A minibinder for a GIY-YIG nuclease family protein

The surface this binder covers has two parts: an exposed β-strand edge, and a neighbouring helical stretch that mixes hydrophobic and charged side chains and runs into a loop. It belongs to a GIY-YIG nuclease family protein from Actinomycetes, possibly a single domain of it. All structures and outcomes here come from computation, and no affinity has been measured.

Target sequence: MCVGSDPETARRKFRERVEELGGEVVESAWFGVDVPHQVICRDGHLVTPRPTSVQQGQGICRECAGKIWDAFYIVQDESTMILKVGVTSGSPRPRLMLHARDGFTKVLLTATGLPGKVAPDLETAVLRALAQAGITPVRGREYFDLTAKDLIFGIVDRRLSELDHINFDSRRKLDR

Starting binder, 67 residues: QSYNFSMSMGGFTLTALYTAAELDALERSLEAEIAAARPRSRREKRRLARVQHKLRALREHKREIGL

Co-folded model of the target and the binder:
Amino acid sequence: MCVGSDPETARRKFRERVEELGGEVVESAWFGVDVPHQVICRDGHLVTPRPTSVQQGQGICRECAGKIWDAFYIVQDESTMILKVGVTSGSPRPRLMLHARDGFTKVLLTATGLPGKVAPDLETAVLRALAQAGITPVRGREYFDLTAKDLIFGIVDRRLSELDHINFDSRRKLDR
Amino acid sequence: QSYNFSMSMGGFTLTALYTAAELDALERSLEAEIAAARPRSRREKRRLARVQHKLRALREHKREIGL
């Protein structure tokens, strides 16, 4: 009787769950489900969740607990011509400064004040569209060659234009 | 030379960095969308109005930065 997962299945499930939550597993080895593993969360915090806790539905980062993810951004490292897409909470400036430290000093796009889950859904839509176009990340899941820029911008523009249309209608009805 | 173009949209703000050529291409794309539009419903007419608003804001921005 196979209760629980073999190590490779457990490691894969953990990675998938962390990525679903916007993070990236950076631990080089697998130490089992009850041991803390190094993860970078959506907001860039280095954290050490246990896989069992994440599988039980806990988030990966206590500092991010309760945050409203309402900003979307795209940054570029001009020396490598790599783009990074991301989502953050509130003002994007603190997160953009962290990226600048890592070489991503050029801010290509920000969208702020996004309602509900629009920002994470937009990130997901961009990543899915790139995958469907056969464009693979050059690093991690959110880093792409600059040649992906036009496709990314097209998706962002289309989706945010649809949101603008919907919100405009809602506001006009409320204001009347 | 690259320029930030910002729009305050329905409850959110979008800012993106464009070259002059990219601003020109965006302007042509918006013009083409407007020219091709055949709105029939209230929703489609409102969508067109938002596109026209974006084009007007883009042209105003280009004037402000000297393009």
């Amino acid at each position: 009787m196979c209760v629980g997962s073999d190590p490779e299945t457990a490691r894969r499930k953990f990675r998938e769950r962390v990525e679903e939550l916007g993070g990236e597993v950076v631990e080089s080895a697998w130490f089992g489900v009850d041991v803390p593993h190094q993860v970078i969360c959506r907001d860039g915090h280095l954290v050490t969740p246990r896989p069992t806790s994440v599988q039980q539905g806990q988030g990966i980062c206590r500092e991010c607990a309760g945050k409203i993810w309402d900003a979307f951004y795209i940054v570029q490292d001009e020396s490598t011509m790599i783009l990074k897409v991301g989502v953050t909470s509130g003002s994007p400036r603190p997160r953009l400064m962290l990226h600048a430290r890592d070489g991503f000093t050029k801010v290509l796009l920000t969208a702020t004040g996004l309602p509900g889950k629009v920002a994470p859904d937009l990130e997901t839509a961009v990543l899915r569209a790139l995958a469907q176009a056969g464009i693979t990340p050059v690093r991690g899941r959110e880093y792409f060659d600059l040649t992906a820029k036009d496709l990314i911008f097209g998706i962002v523009d289309r989706r945010l234009s649809e949101l603008d249309h919907i919100n405009f209608d809602s506001r006009r009805k409320l204001d009347r | 030379q690259s320029y930030n173009f910002s729009m305050s949209m329905g409850g959110f703000t979008l800012t993106a960095l464009y070259t002059a050529a990219e601003l020109d291409a965006l302007e042509r794309s918006l013009e083409a969308e407007i020219a091709a539009a055949r709105p029939r419903s209230r929703r489609e007419k409102r969508r067109l109005a938002r596109v026209q608003h974006k084009l007007r804001a883009l042209r105003e921005h280009k004037r402000e930065i000297g393009l």

At the start, the binder's second strand pairs with the target's backbone at Leu108, Thr110 and Thr112, while its second helix offers arginines and a lysine to the target's acidic residues. Every mutation is in the binder, and each trial is compared with the parent, the best design up to that point.

Q: Trial 1 makes A16Y. The binder's Ala16, in the second strand, rests against the target's Leu109. Where does the variant land relative to the parent?

A: Far below it in the predictions, so the parent stays. No reliable binding pose emerges. Tyrosine is much larger than alanine and may be hard to accommodate in this parent.

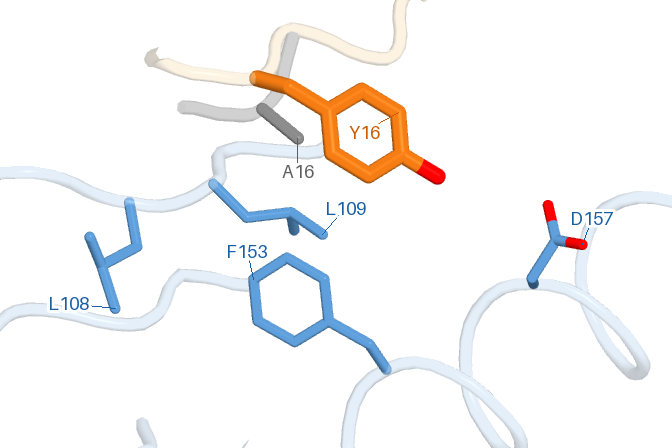
A16Y near target Leu108, Leu109, Phe153 and Asp157, with the old side chain gray, the new one orange and target residues blue. These views use one predicted model apiece and draw its polar contacts as dashes; only those that persist from model to model count as bonds in the text.

Q: Trial 2 makes T13N. Thr13, in the same strand, hydrogen-bonds backbone to backbone with the target's Thr112. Is binding diminished?

A: No, it is predicted to be enhanced, and T13N is carried forward. Asn13 keeps the backbone bond, while the binder's Leu14 gains contact with target Ala111 and its Arg50 with target His165. The interface may settle more snugly, though no contact of the new side chain explains why.

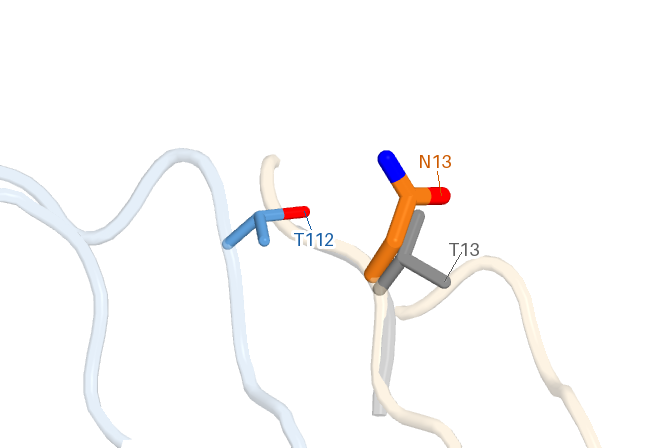
T13N beside target Thr112.

Q: Trial 3 combines S2P, L17F, R43L and K54V. Ser2, in a loop, grazes the target's Lys106. Leu17, in the second strand, lies against target Lys106 and Leu108 and pairs with the latter's backbone. In the second helix, Arg43 and Lys54 form salt bridges with target Glu162 and Asp157, respectively. How does this set change affinity?

A: It probably lowers it greatly, and is discarded. The variant finds no dependable pose. Removing two positive charges opposite acidic partners is a plausible cause, but no single mutation can be blamed.

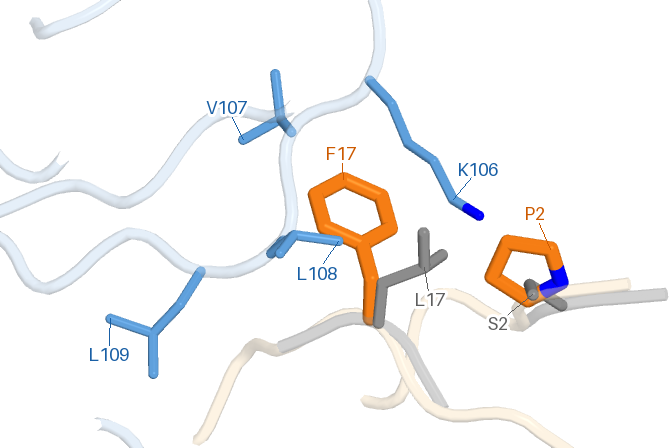
L17F and S2P near target Lys106, Val107, Leu108 and Leu109, with the variant laid onto the parent's pose.

Q: Trial 4 makes L14F. Leu14, in the second strand, nestles against the target's Leu109 and Ala111. Would you keep the variant or drop it?

A: Drop it; predicted binding suffers. Phe14 touches target Leu109 and Leu160, but the binder moves, and its Gly10 loses backbone hydrogen bonds to target Asp164 and Asn167. The site is hydrophobic, yet a rigid ring seems to fit it less well than leucine.

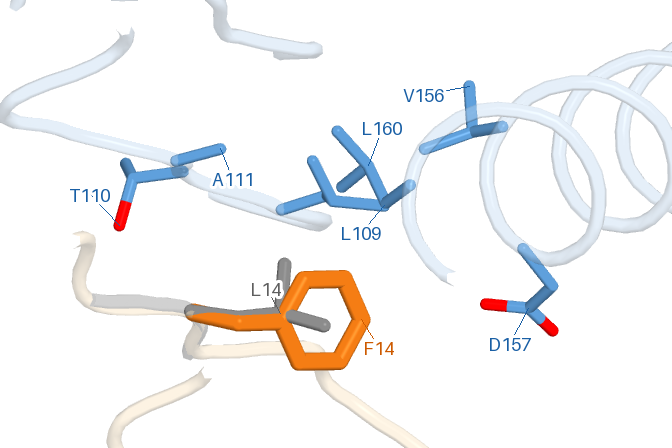
L14F among target Leu109, Thr110, Ala111, Val156, Asp157 and Leu160.

Q: Trial 5 tries A16Y on the parent that now carries Asn13. Ala16 still sits against the target's Leu109. Does the mutation make this binder stickier?

A: No, it is predicted to be far less sticky, and the parent stays. This time there is a pose, with Tyr16 against target Leu109, Phe153 and Asp157 and hydrogen-bonded to Asp157. These contacts look favorable and do not explain the loss.

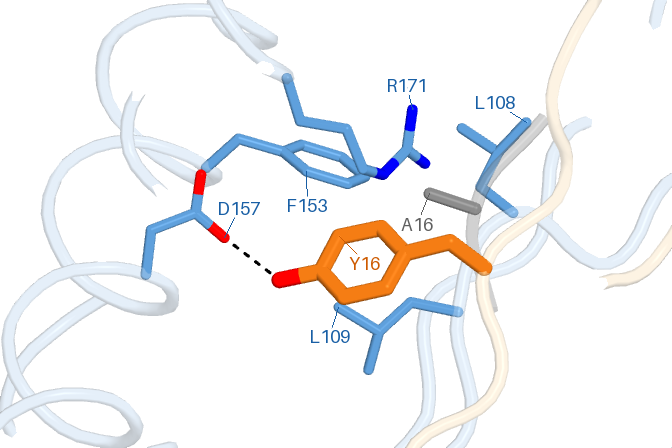
A16Y with target Leu108, Leu109, Phe153, Asp157 and Arg171.

Q: Trial 6 combines G10A, R46L, R47K and R50K. Gly10, in the loop between the strands, bonds through its backbone to the target's Asp164 and Asn167. In the second helix, Arg46, Arg47 and Arg50 form salt bridges with target Asp169, Glu162 and Asp164, respectively. Arg47 and Arg50 also touch target His165, and Arg50 reaches Phe168. Where does this variant rank against the parent?

A: Far below it, with no trustworthy computed pose, so it is set aside. Lysine keeps arginine's charge but lacks its broad hydrogen-bonding head, and leucine offers neither. That may matter, although the loop changes too.

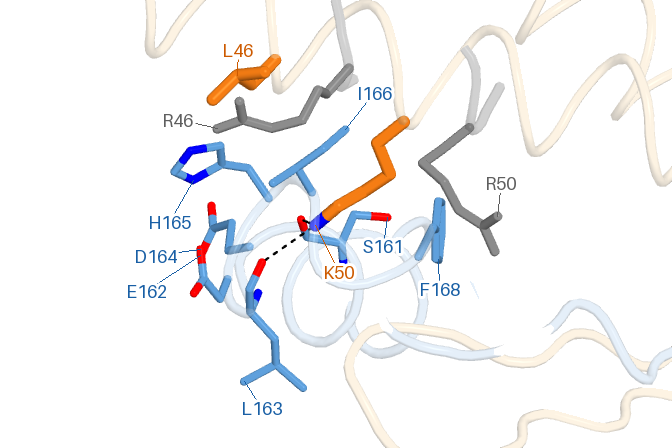
R50K and R46L near target Ser161, Glu162, Leu163, Asp164, His165 and Phe168.

Q: Trial 7 makes T15V. Thr15, midway along the second strand, pairs with the backbone of the target's Thr110. Does this weaken binding?

A: Yes, sharply in the prediction, and threonine stays. Val15 preserves the pairing, but the pose shifts and the binder's Gly10 loses its bonds to target Asp164 and Asn167. Valine has nearly the same shape, so the missing hydroxyl may matter, though the contacts show no role for it.

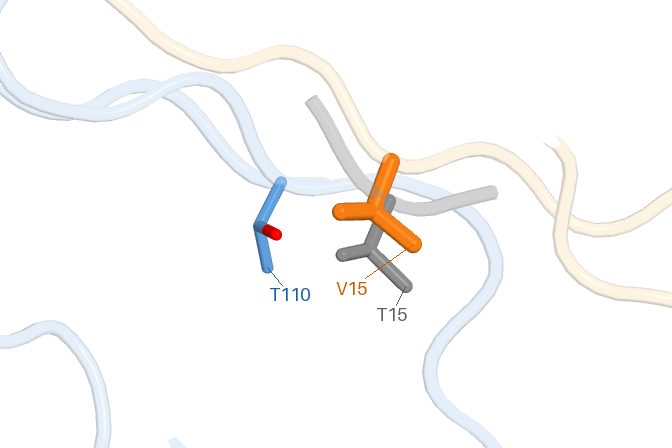
T15V opposite target Thr110.

Q: Trial 8 combines S2E, M9F, R46K and R47A. Ser2 brushes the target's Lys106, and Met9, in the first strand, leans on target Asp164. Arg46 pairs with target Asp169, while Arg47 engages target Glu162 and His165. What happens to affinity?

A: It probably falls, and the parent is retained. In a shifted pose, Glu2 gains a salt bridge to target Lys106 and Phe9 stays on Asp164. Lys46 has no lasting partner, and Ala47 touches only target Ile166. The lost arginine interactions may outweigh the new bridge.

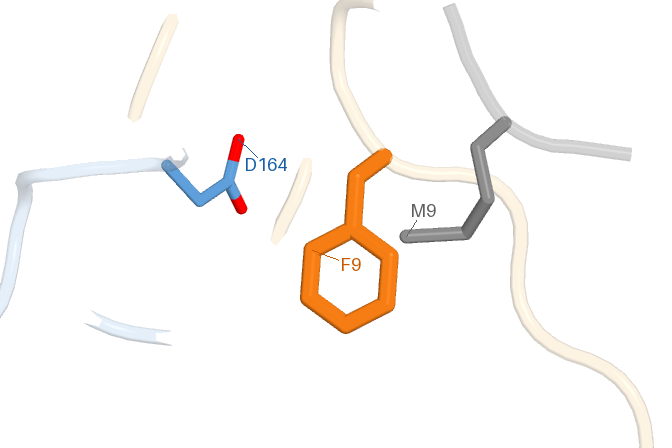
M9F beside target Asp164, with the parent laid onto the new pose.

Q: Trial 9 makes G10Q alone. The backbone of Gly10 holds the binder's loop to the target's Asp164 and Asn167. Would you keep it or drop it?

A: Drop it; modelled binding suffers badly. Gln10 merely skims target His165, both backbone bonds disappear and the binder shifts. Glycine can adopt backbone angles that other residues resist, which this parent's loop arrangement may require.

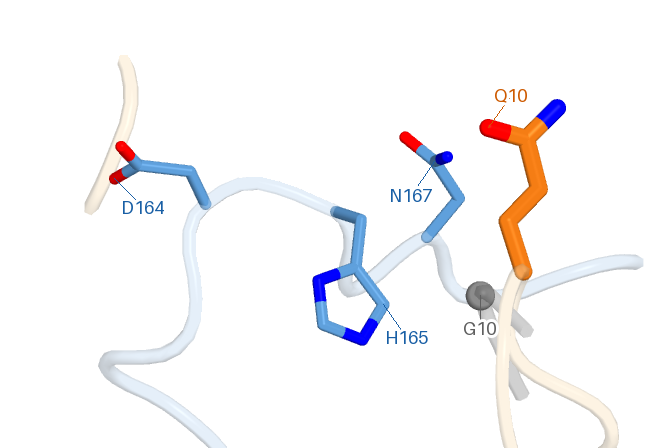
G10Q near target Asp164, His165 and Asn167.

Q: Trial 10 makes G10K, replacing the same glycine that bonds to the target's Asp164 and Asn167. Is this binder any stickier?

A: No, it is expected to be less sticky, so Gly10 stays. Lys10 only brushes target Asp164, His165 and Asn167, and forms no salt bridge despite the nearby acid. The pose moves again, consistent with a loop that takes side chains poorly in this parent.

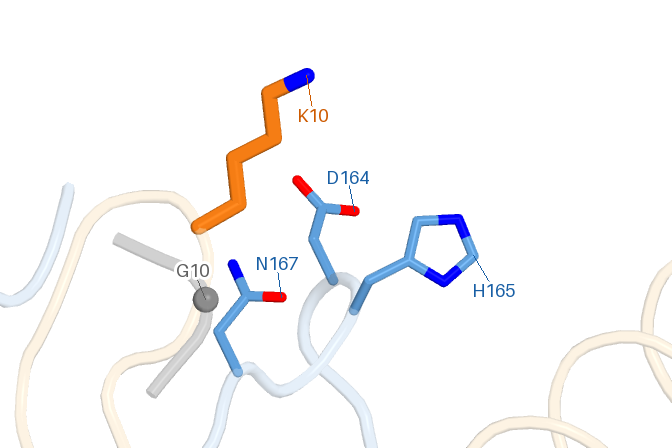
G10K near target Asp164, His165 and Asn167.

Q: Trial 11 combines G10Q, N13L, L17E and R50F. Gly10 bonds to the target's Asp164 and Asn167. Asn13 pairs with target Thr112, and Leu17 pairs with Leu108 while resting on it and Lys106. Arg50 bridges to target Asp164 and touches His165 and Phe168. Where does the variant land?

A: Below the parent in predicted binding, and it is not kept. The strand pairing survives a shift in pose, and Phe50 spreads over target Asp157, Leu160, Ser161 and Phe168. However, Gln10 makes only glancing contacts and Glu17 loses the side-chain packing on target Leu108. The new aromatic contacts apparently fail to offset the other changes.

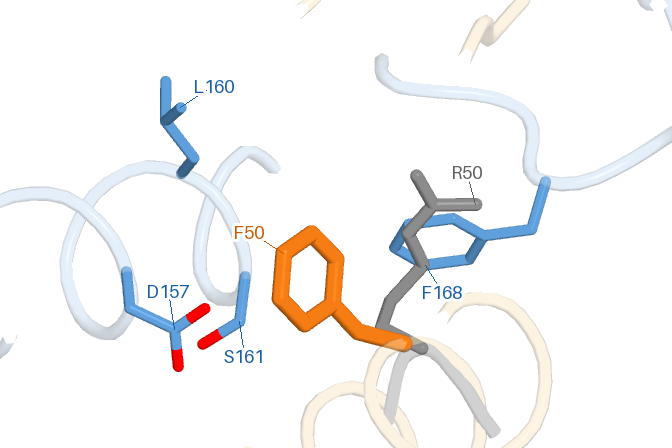
R50F with target Asp157, Leu160, Ser161 and Phe168, with the parent laid onto the new pose.

Q: Trial 12 combines G10Q, A16Y, L17N and R50F. Gly10 bonds to the target's Asp164 and Asn167, Ala16 touches target Leu109, Leu17 lies on target Lys106 and Leu108, and Arg50 meets target Asp164, His165 and Phe168. Is binding diminished?

A: No, it is predicted to be enhanced, and all four mutations enter the parent. The binder repositions, and Gln10 now hydrogen-bonds with target Asn167. Tyr16 lies against target Leu109, Phe153 and Asp157, donating a hydrogen bond to Asp157. Asn17 keeps the pairing with target Leu108 and adds a backbone bond to Lys149, while Phe50 rests on target Asp157 and Ser161.

G10Q and A16Y each fare very poorly alone, so their value evidently depends on their surroundings. The new pose may let both aromatic rings sit comfortably on the target's helix, but no mutation can be credited separately.

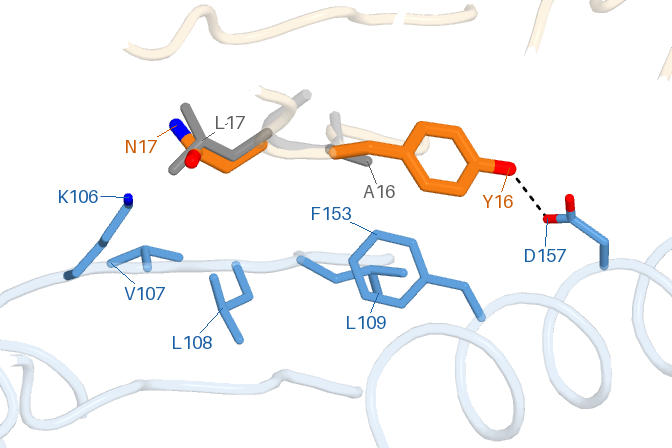
L17N and A16Y with target Lys106, Val107, Leu108, Leu109, Phe153 and Asp157.

Q: Trial 13 combines L14T, R46I, H53L and E60D. Leu14 contacts the target's Ala111 and Leu160. Arg46 now hydrogen-bonds to the backbone of target Ser161, Leu163 and Ile166 and touches Asp164. Further along the second helix, His53 grazes target Phe168 and Arg171, and Glu60 has no regular partner. How does affinity change?

A: It probably drops, so the parent stands. Thr14 keeps only target Ala111, Ile46 touches Phe168, and Leu53 and Asp60 make no stable contact. The pose shifts and the binder's Tyr16 leaves target Asp157. Reduced hydrophobic packing and the loss of arginine's hydrogen bonds are both plausible causes.

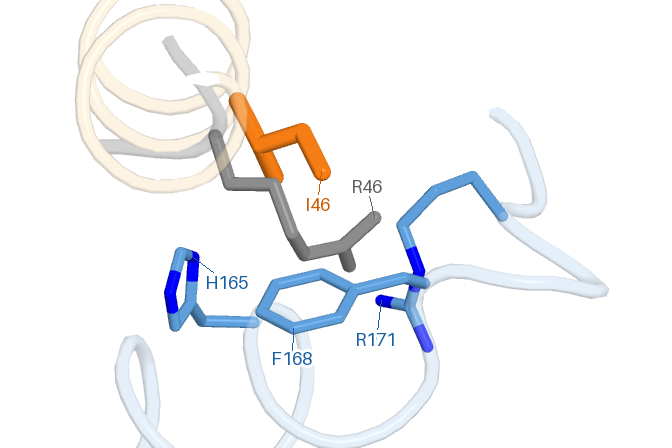
R46I near target His165, Phe168 and Arg171, with the parent laid onto the new pose.

Q: Trial 14 makes M9F alone. In this parent, Met9 of the first strand lies against the target's Phe168. Would you keep it or drop it?

A: Keep it; computed binding improves, and the variant becomes the parent. Phe9 has no persistent target contact, so the interface offers no clear explanation. It may help the binder's own hairpin settle. The same mutation is part of the losing set in trial 8, on a different parent.

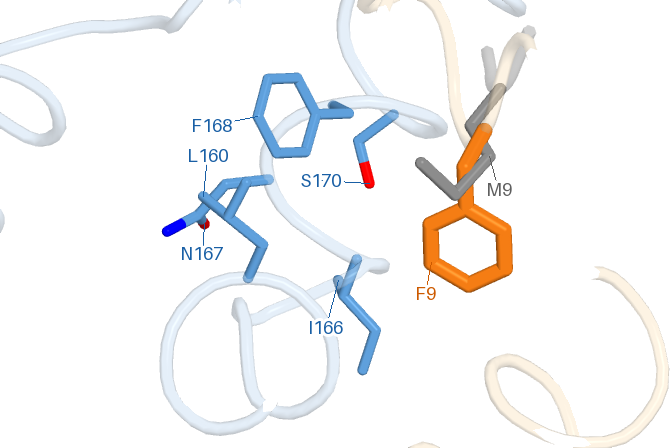
M9F near target Leu160, Ile166, Asn167, Phe168 and Ser170.

Q: Trial 15 makes F50L. Phe50, in the second helix, covers the target's Asp157 and Ser161. Does leucine make the binder stickier?

A: No, it is predicted to be much less sticky, and Phe50 stays. Leu50 touches target Ser161 and Phe168 but leaves Asp157. As the pose shifts, the binder's Tyr16 also loses its packing and hydrogen bond with Asp157. In this parent, the flat ring probably supports the arrangement that holds Tyr16 in place.

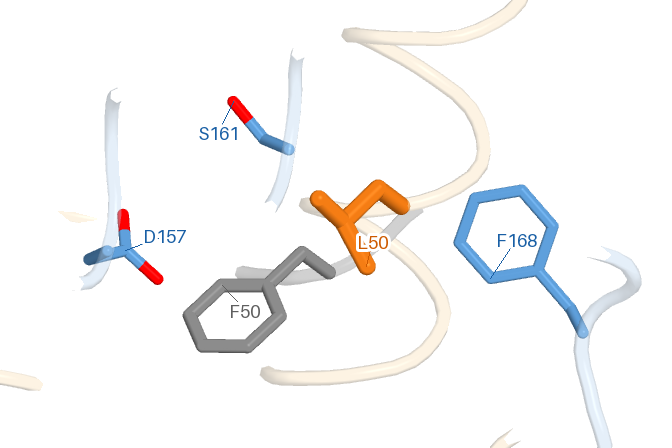
F50L with target Asp157, Ser161 and Phe168.

The best design overall is the trial 14 variant, carrying M9F, G10Q, T13N, A16Y, L17N and R50F. It ranks far above the start, and its interface is predicted with confidence.

Its sequence is: QSYNFSMSFQGFNLTYNYTAAELDALERSLEAEIAAARPRSRREKRRLAFVQHKLRALREHKREIGL

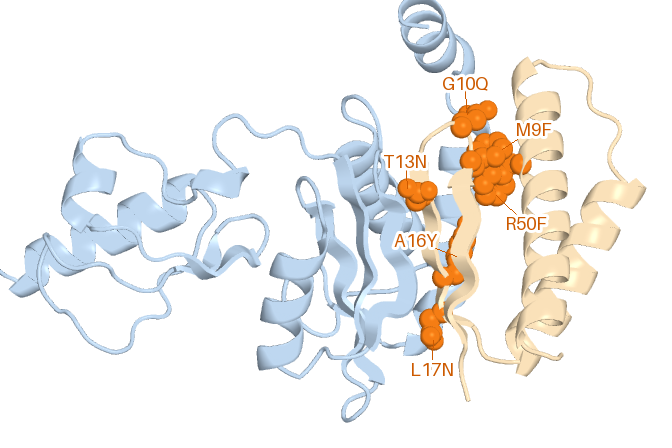
The whole final complex, with the target pale blue, the binder pale orange and the side chains that differ from the start as orange spheres.

Q: What does this target want from a binder?

A: The predictions favor a strand that pairs through binder Asn13, Thr15 and Asn17 with target Thr112, Thr110 and Leu108. Side chains matter even at these backbone contacts: asparagine beats threonine at 13, and threonine beats valine at 15. Between and beside them, the binder supplies hydrophobic packing, with Phe12 on target Leu114 and Leu163, Leu14 on Ala111 and Leu160, and Tyr18 on Phe153.

Around target Asp157, the predictions favor binder Tyr16 and Phe50, which arrive together with Gln10 and Asn17, and a salt bridge from Lys54. Binder Arg46 supplies hydrogen bonds to the target backbone at Glu162 and Leu163. Phenylalanine is preferred at binder position 9 in this setting, apparently indirectly.

The predictions argue against phenylalanine at 14, leucine in place of Phe50, and stripping several basic residues from the second helix at once. They also disfavor introducing Tyr16 or replacing Gly10 in isolation, so those positions are best judged together with the rest of the interface.